The surface covered by this nanobody was a patchwork of helices, loops and a short stretch of strand, where leucine and aromatic side chains lay beside acidic ones. It belonged to a VapC family toxin from a type II toxin-antitoxin system of Saccharibacillus brassicae.

Target sequence: MGRNFIFGRSGILIRPYQKDAGGVGLNYLFDTNAAIELSKVYKEPYENEVQSLFGKLLVQGSLVFYSVITQAEFLSGKSKVNNIDFVNYFELEEAEEFLSVTPIIAKTAGNLRDKLSTMDQPIKIKMPDALILATAITHDLVLVTADADFRFSKILGVETFIFKPAAGIEGI

Starting nanobody: EVQLVESGGGLVQAGESLRLSCAASGSISRNARVGWYRQPPGKQREGVAAIRILFPKAYAESVKGRFAISKANAKNTVYLQMNSLRPEDTAVYYCKVHRRREQYWGQGTQVTVSS

Structure prediction before any mutation:
């Protein structure tokens, strides 16, 4: 197994997102905590950090994606989600934003997890997190997460947007 | 394929209003992202307003409170109400539908606001 992480190379076997060739823009991968934060009932004038980011991204034309891992994790907690329309959204099989775990993503996640665990200062991440990170690498996406421990992802060439969840909701 | 046709542009005086329409030739999915973009003379295309199911309508800061995006699903049409127009709103206005990993643009409609 090589030392090279696959980032910036992926996307050629499965039609991942493609950068807007005519403009400056980044596309984003929202992890499970970001999806939960986004799903909270919006009442003006209140909006949380993730909802505010999402609005900016919509206007700028940036794309927001989720891993199917996030889809699974979000739905596993759906009984605690007050926004039924958002639950129904995550139930859709046709939602364009749900990125599959491909063999390339699975291999990337496994290799990345193994490499991180064998460093001089080991970093242990759960397999769902490794799959989400591998998705971000493969599709060249900015990872949106509540987990500040993902700052190590810069070593892998993955930009992160780290937010704090709104008060009164415990993390997934 | 989805084809988009904008209409409603024109020449108006500052302070006046216009309503742009974007009619789609095919069904627009309820989950599709729909937005209005504009290209001012000699500048890059920029986002103006966007709408998507389940999310608040989003606006560029320069148009908040003056512009309103809406969608008539039964008519496969998206609207942009532009109030209190200013000369700096002069641009070609485009609607865009984002679906899966594909983007569909209209041909554009010219809005010119004279002082």
């Amino acid at each position: 197994m090589g030392r090279n992480f696959i980032f910036g190379r992926s996307g050629i076997l499965i039609r991942p997102y493609q950068k807007d060739a005519g403009g400056v823009g980044l596309n984003y991968l929202f992890d499970t905590n970001a999806a939960i934060e986004l799903s909270k009932v919006y009442k003006e004038p209140y909006e949380n950090e993730v909802q505010s980011l999402f609005g900016k991204l919509l206007v700028q034309g940036s794309l927001v994606f989720y891993s199917v891992i996030t889809q699974a994790e979000f739905l596993s907690g759906k009984s605690k989600v007050n926004n039924i329309d958002f639950v129904n959204y995550f139930e859709l099989e046709e939602a364009e934003e749900f990125l599959s775990v491909t063999p390339i993503i699975a291999k990337t996640a496994g290799n990345l997890r193994d490499k991180l665990s064998t460093m001089d200062q080991p970093i242990k991440i759960k397999m769902p997190d490794a799959l989400i990170l591998a998705t971000a690498i493969t599709h060249d996406l900015v990872l949106v997460t509540a987990d500040a421990d993902f700052r190590f992802s810069k070593i892998l060439g993955v930009e992160t947007f780290i937010f704090k969840p709104a008060a009164g909701i415990e993390g997934i | 394929e989805v084809q988009l046709v904008e209409s409603g542009g024109g020449l108006v005086q500052a302070g006046e209003s216009l309503r742009l329409s974007c009619a789609a030739s095919g069904s627009i999915s309820r989950n599709a992202r729909v937005g209005w973009y504009r290209q001012p003379p000699g500048k890059q295309r920029e986002g103006v307003a966007a709408i998507r199911i389940l999310f608040p309508k989003a606006y560029a800061e320069s148009v908040k409170g003056r512009f309103a995006i809406s969608k008539a699903n039964a008519k496969n049409t998206v609207y942009l109400q532009m109030n209190s127009l200013r000369p700096e709103d002069t641009a070609v206005y485009y609607c865009k539908v984002h679906r899966r990993r594909e983007q569909y643009w209209g041909q554009g409609t010219q809005v010119t606001v004279s002082s």

All structures and effects on binding described here were computed by a structure prediction model, and none was measured at the bench. Each variant was built on the best design so far, called the current lead, and compared with it. The first lead was the starting nanobody, which could not be placed on the target with confidence.

R33K, in CDR1, ranked lower than the starting design. Lysine kept the positive charge of arginine but replaced its flat guanidinium group with a compact amine. Neither design had a reliable placement, so no contact could account for the drop, and Arg33 stayed.

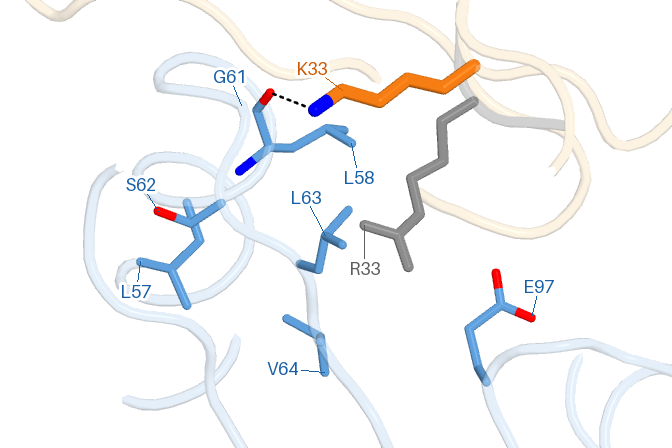
R33K is shown near target Leu58, Ser62, Leu63 and Glu97, with the old side chain in gray, the new one in orange and the target's residues in blue. Here and below, any dashes link polar atoms that lie close in one sampled model; the text goes by what most predictions agree on, which may be fewer bonds.

R101F, in CDR3, left the ranking about where it was. Exchanging a charged side chain for an aromatic ring did not resolve how the nanobody sat on the toxin, and the substitution was dropped.

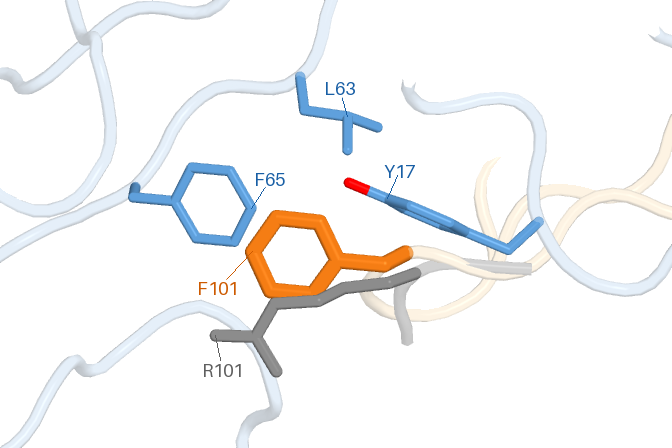
R101F is shown with target Tyr17, Leu63 and Phe65, with the old binder laid onto the new pose.

R101V put a small, branched hydrophobic residue at the same position and ranked lower. The binding mode was still uncertain, leaving no structural explanation for why valine fared worse than phenylalanine. The starting design remained the lead.

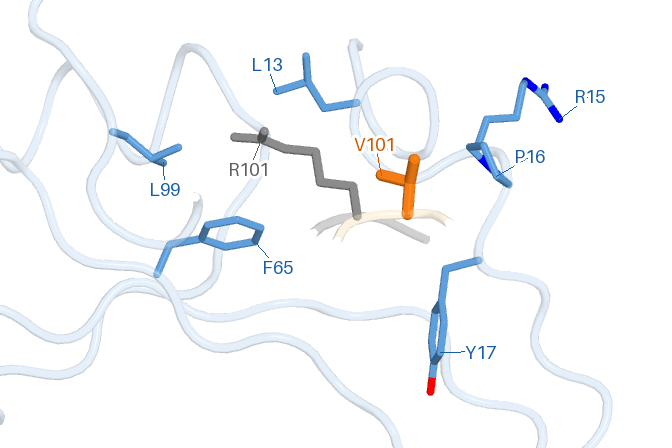
R101V is shown near target Arg15, Tyr17, Phe65 and Leu99.

With Y59H, in CDR2, the ranking was essentially unchanged. Histidine offered a smaller, more polar ring than tyrosine, but neither residue could be assigned dependable contacts. Tyr59 was retained.

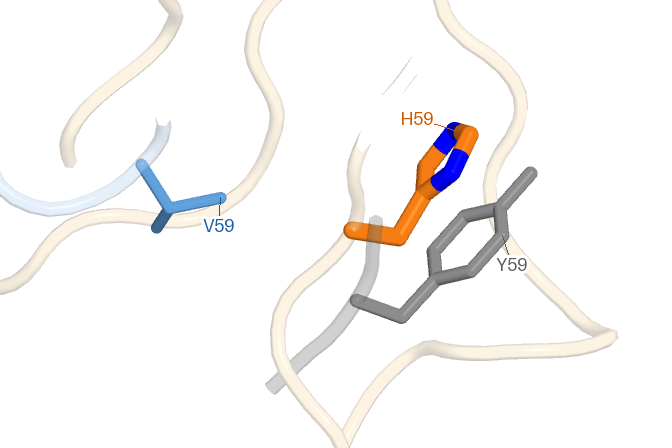
Y59H is shown beside target Val59.

P56F, also in CDR2, ranked far higher. Where the proline design had lacked a trustworthy pose, the new Phe56 rested against Leu38, Gln51 and Phe54 on the target's helices. A phenyl ring can bury a broad nonpolar face against leucine and another aromatic ring, so it plausibly gave the loop an anchor. Removing proline's restraint on the backbone may also have helped. This variant became the current lead.

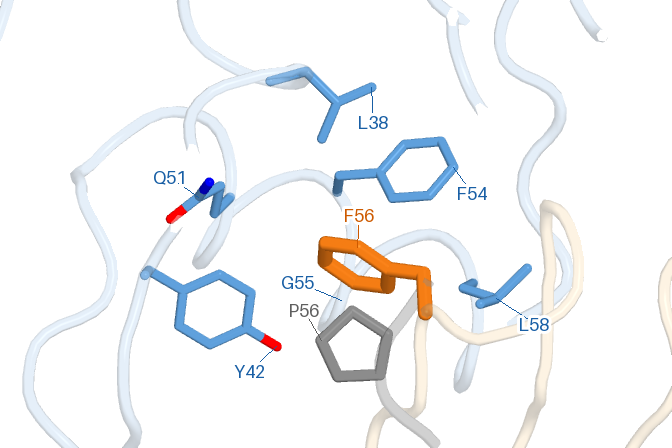
P56F is shown among target Leu38, Gln51, Phe54 and Leu58.

R100N, in CDR3, ranked about level with the new lead. Arg100 had only grazed target Glu96, and the shorter, neutral asparagine did the same. The positive charge apparently contributed little despite the nearby acid. The substitution was not kept.

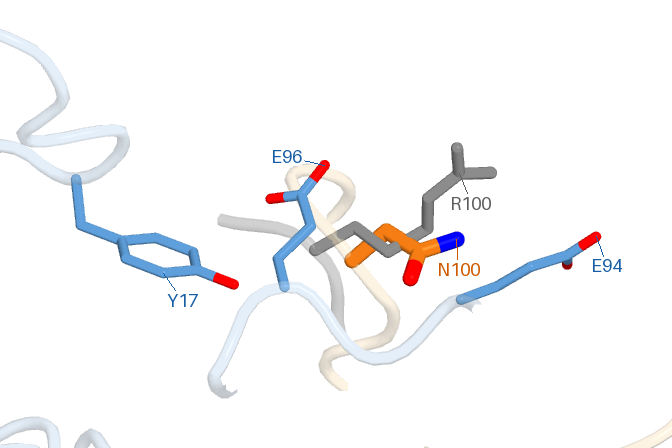
R100N is shown with target Tyr17, Glu94 and Glu96.

The CDR1 substitution R33I ranked lower and was set aside. Isoleucine lay against target Leu58, as arginine had, while contact with target Phe86 passed from the binder's Ile53 to its Phe55. A side chain branched close to the backbone may have nudged neighbouring CDR2, although the contact at position 33 itself did not explain the loss.

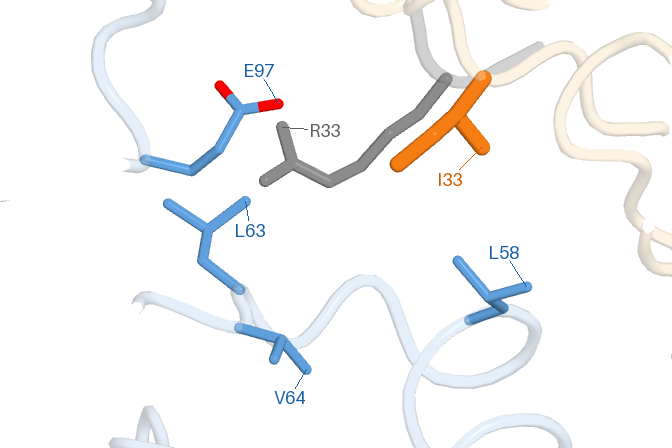
R33I is shown near target Leu58, Leu63, Val64 and Glu97.

Combining R33I with R100Y gave a variant that ranked lower than the lead. Ile33 again met target Leu58, and Tyr100 settled against target Phe65 and Glu96, where arginine had merely brushed the latter. The pose shifted, binder Trp105 reached target Asp20, and binder Phe55 again replaced Ile53 against target Phe86. Added contacts were thus no guarantee of a better design, and neither substitution was carried forward.

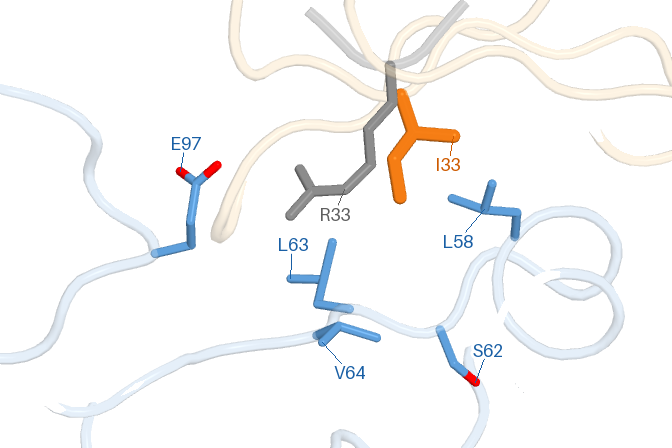
R33I, from the variant also carrying R100Y, is shown with target Leu58, Ser62, Leu63 and Glu97.

R100G removed that CDR3 side chain altogether and ranked about the same as the lead. The pose moved, and a backbone hydrogen bond to target Glu96 replaced arginine's glancing contact. This suggested that the loop could engage the acid through its main chain, but with no net gain the lead kept Arg100.

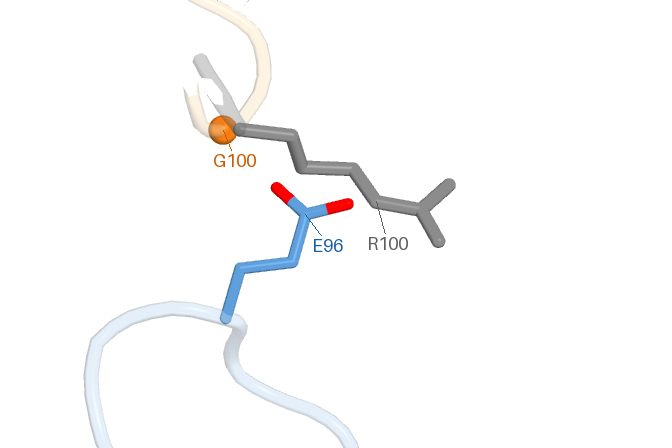
R100G is shown beside target Glu96, with the old binder laid onto the new pose.

R101G and Q103D, made together in CDR3, ranked higher. Arg101 had made no consistent contact with the target, whereas Gly101 formed a backbone hydrogen bond to target Glu96. Position 103 had no stable partner before or after. Meanwhile the binder's Arg33 left target Leu58 and gained a salt bridge with Glu96. Glycine's flexibility may have helped the backbone approach the carboxylate, but neither substitution was tested alone, so the credit belonged to the pair. Both joined P56F in the current lead.

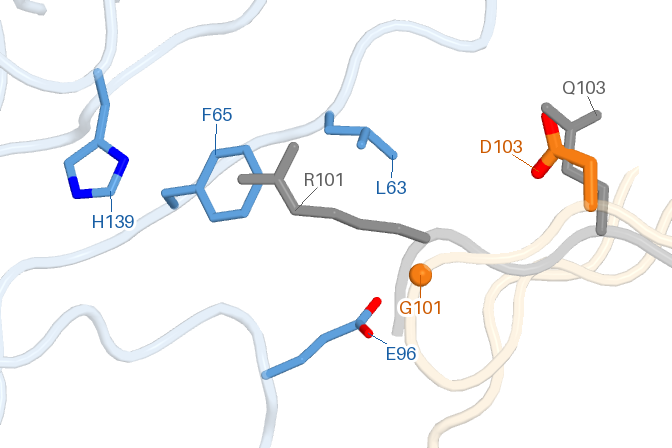
R101G and Q103D are shown with target Leu63, Phe65, Glu96 and His139.

A58L, in CDR2, ranked far lower. The binder's Ala58 had sat against target Gly55, and with leucine the complex could no longer be modelled with confidence. A glycine in a helix lets a partner come very close, so the likely reading was that a methyl group fitted where a leucine side chain could not. Alanine was kept.

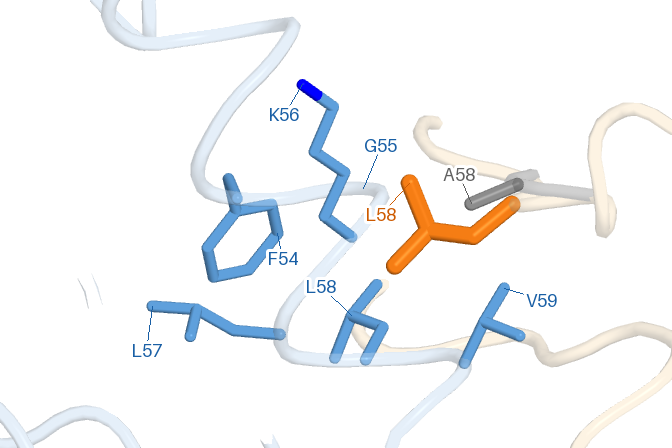
A58L is shown near target Phe54, Gly55, Leu58 and Val59, with the variant laid onto the earlier design's pose.

R33L made little difference to the ranking. In this lead, Arg33 of CDR1 touched target Leu63 and formed salt bridges with Glu96 and Glu97. Leucine gave these up for a nonpolar contact with target Leu58, and the binder's Arg52 lost its hold on target Phe54 and Tyr89. The salt bridges therefore seemed replaceable. Leucine may have fitted more easily than isoleucine, though the two were tried on different leads. Arg33 stayed.

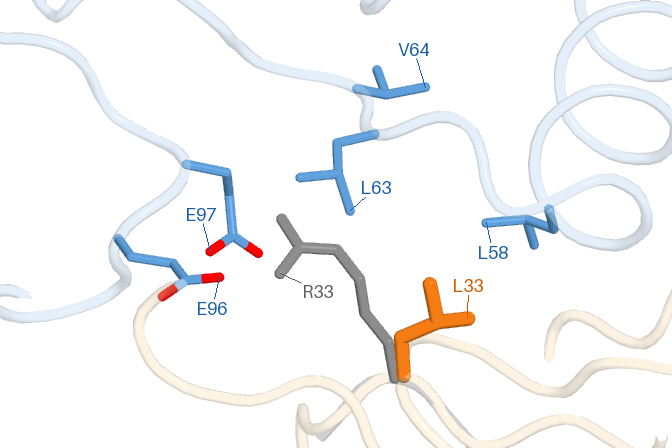
R33L is shown with target Leu58, Leu63, Glu96 and Glu97.

L54V shortened a CDR2 side chain and ranked on a par with the lead. Valine leaned on target Asp85 just as leucine had, although the binder's Phe56 slipped away from target Leu38. Either aliphatic residue seemed acceptable here, and Leu54 was retained.

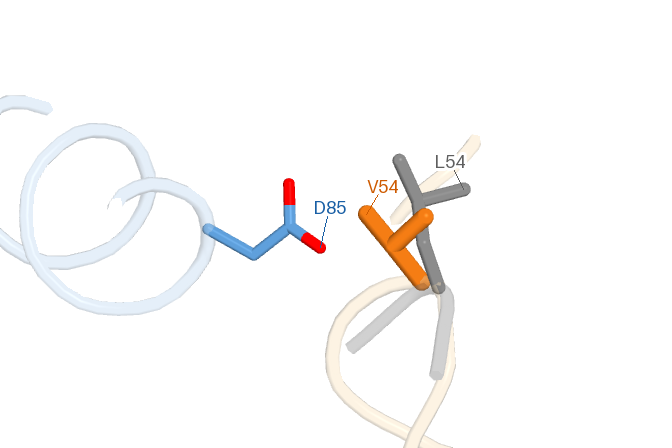
L54V is shown beside target Asp85.

R52K, a conservative exchange in CDR2, ranked higher. Arg52 had lain against target Phe54, Leu58 and Tyr89, with a hydrogen bond to Tyr89 and a salt bridge to Glu97. Lysine kept the salt bridge and the packing with Leu58 and Tyr89, but lost the rest. The binder's Arg33 also rearranged, leaving target Leu63, Glu96 and Glu97 to lie along Leu58 and hydrogen bond to the backbone of Ser62. The slimmer lysine may have delivered its charge with less crowding and let Arg33 settle more comfortably. R52K entered the current lead.

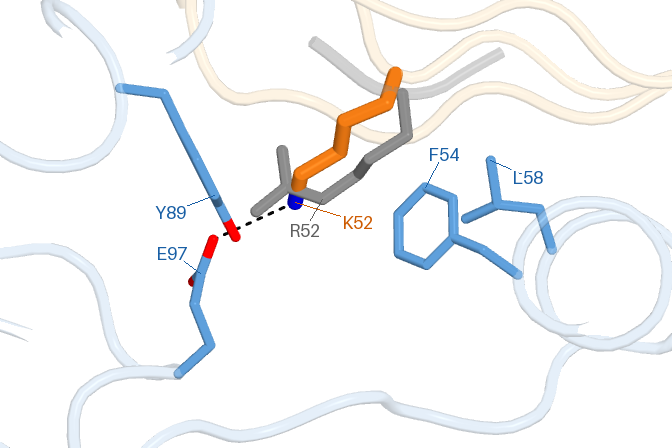
R52K is shown among target Phe54, Leu58, Tyr89 and Glu97.

A58G in CDR2, paired with E102Q in CDR3, ranked lower. Alanine's snug contact with target Gly55 gave way to a glycine that only skimmed Gly55, Leu58 and Val59. Binder position 102 had no lasting contact as either glutamate or glutamine. The missing methyl group was a plausible cause, but an effect of the lost charge could not be excluded. Both substitutions were discarded.

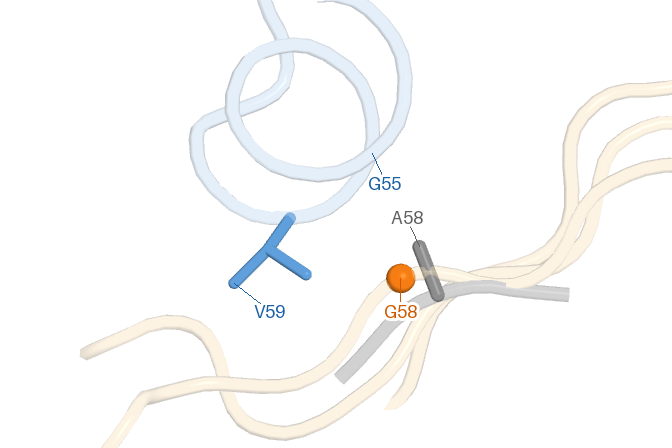
A58G, from the variant also carrying E102Q, is shown with target Gly55 and Val59.

With H98Y, in CDR3, the design ranked lower. His98 had rested on target Leu63 while hydrogen bonding to Glu96, and tyrosine preserved only the Leu63 contact. Its longer side chain probably placed the polar group poorly for the acid, so that an aromatic ring alone was not enough. His98 remained.

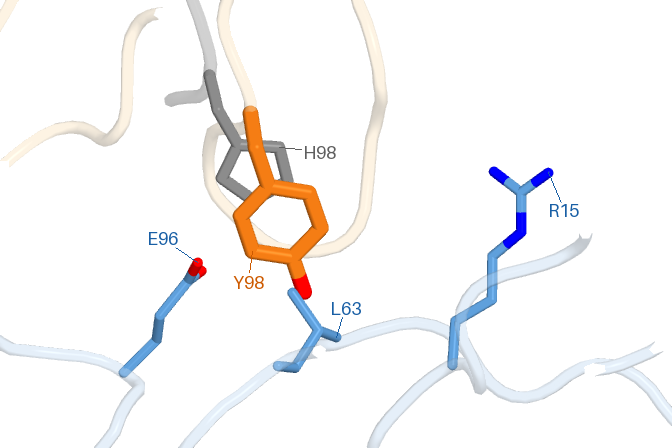
H98Y is shown near target Arg15, Leu63 and Glu96.

N31G, in CDR1, ranked much like the lead. Asn31 had nestled against target Tyr89 and Leu92, whereas glycine made only faint contact with these and with Glu97. That packing appeared to be worth little, or was offset by a more adaptable loop. The lead kept Asn31.

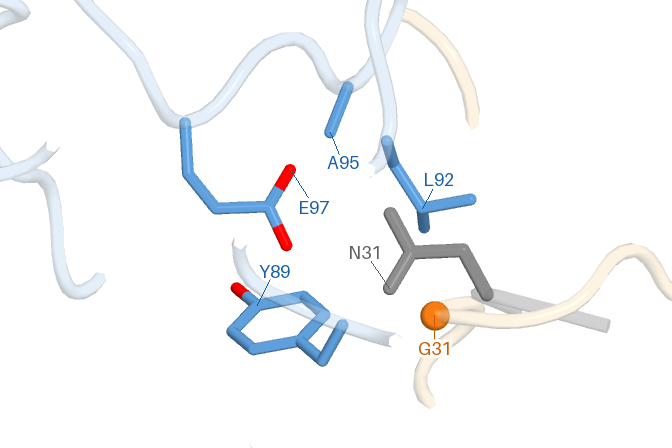
N31G is shown with target Tyr89, Leu92, Ala95 and Glu97.

A58G together with G101S ranked lower. In CDR2, Gly58 again traded alanine's close fit on target Gly55 for light contact with Gly55, Leu58 and Val59. In CDR3, Ser101 kept the backbone hydrogen bond to target Glu96 and also bonded to it through its side chain. Both variants containing A58G had fallen behind, which pointed toward the lost methyl group without isolating it. Neither substitution was adopted.

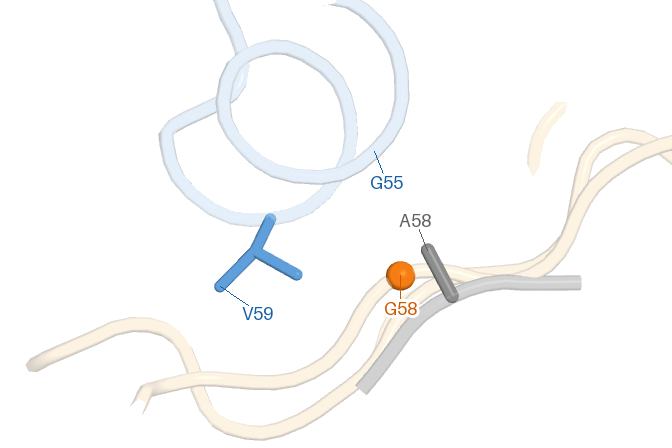
A58G, from the variant also carrying G101S, is shown with target Gly55 and Val59.

The best design overall carried R52K, P56F, R101G and Q103D. It ranked far higher than the starting nanobody, and its interface was predicted with moderate confidence.

Final nanobody: EVQLVESGGGLVQAGESLRLSCAASGSISRNARVGWYRQPPGKQREGVAAIKILFFKAYAESVKGRFAISKANAKNTVYLQMNSLRPEDTAVYYCKVHRRGEDYWGQGTQVTVSS

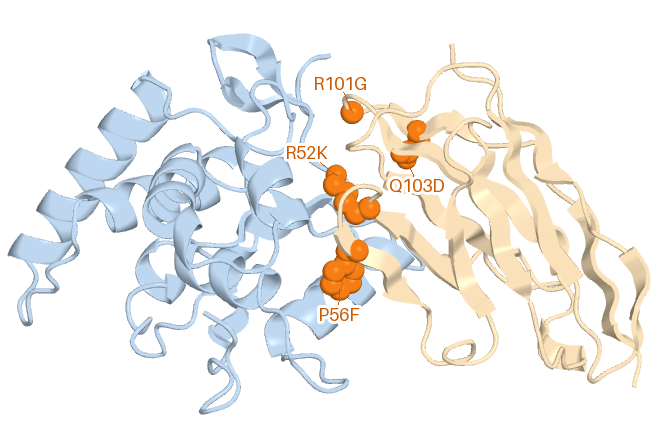
The whole final complex is shown with the target in pale blue, the binder in pale orange and the side chains that differ from the start as orange spheres.

Above all, the predictions favored a hydrophobic CDR2 fitted to the target's helices. Phenylalanine at binder position 56 brought the standout gain, and in the final model it touched target Leu38, Gln51, Phe54, Gly55 and Leu58. Beside it, binder Phe55 met target Phe54, Phe86 and Tyr89, and binder Ala50 met target Leu58 and Val59, though neither position was varied. Position 58 was best served by alanine, close against target Gly55. At position 52, lysine was preferred to arginine for crossing target Leu58 and Tyr89 to pair with Glu97.

In CDR3, the predictions favored hydrogen bonds to target Glu96, supplied by the side chain of His98 and the backbone of Arg100 and Gly101, with Gly101 having arrived alongside Asp103. Binder positions 31, 54 and 100 tolerated the single substitutions tried there, and position 33 accepted arginine or leucine near target Leu58. The choices to avoid were leucine at 58, probably glycine there too, tyrosine at 98 and isoleucine at 33. Lysine at 33 and valine at 101 were also disfavored, though they were tested only before a pose emerged. On this surface, predicted binding appeared to depend more on the size and fit of each side chain than on adding contacts.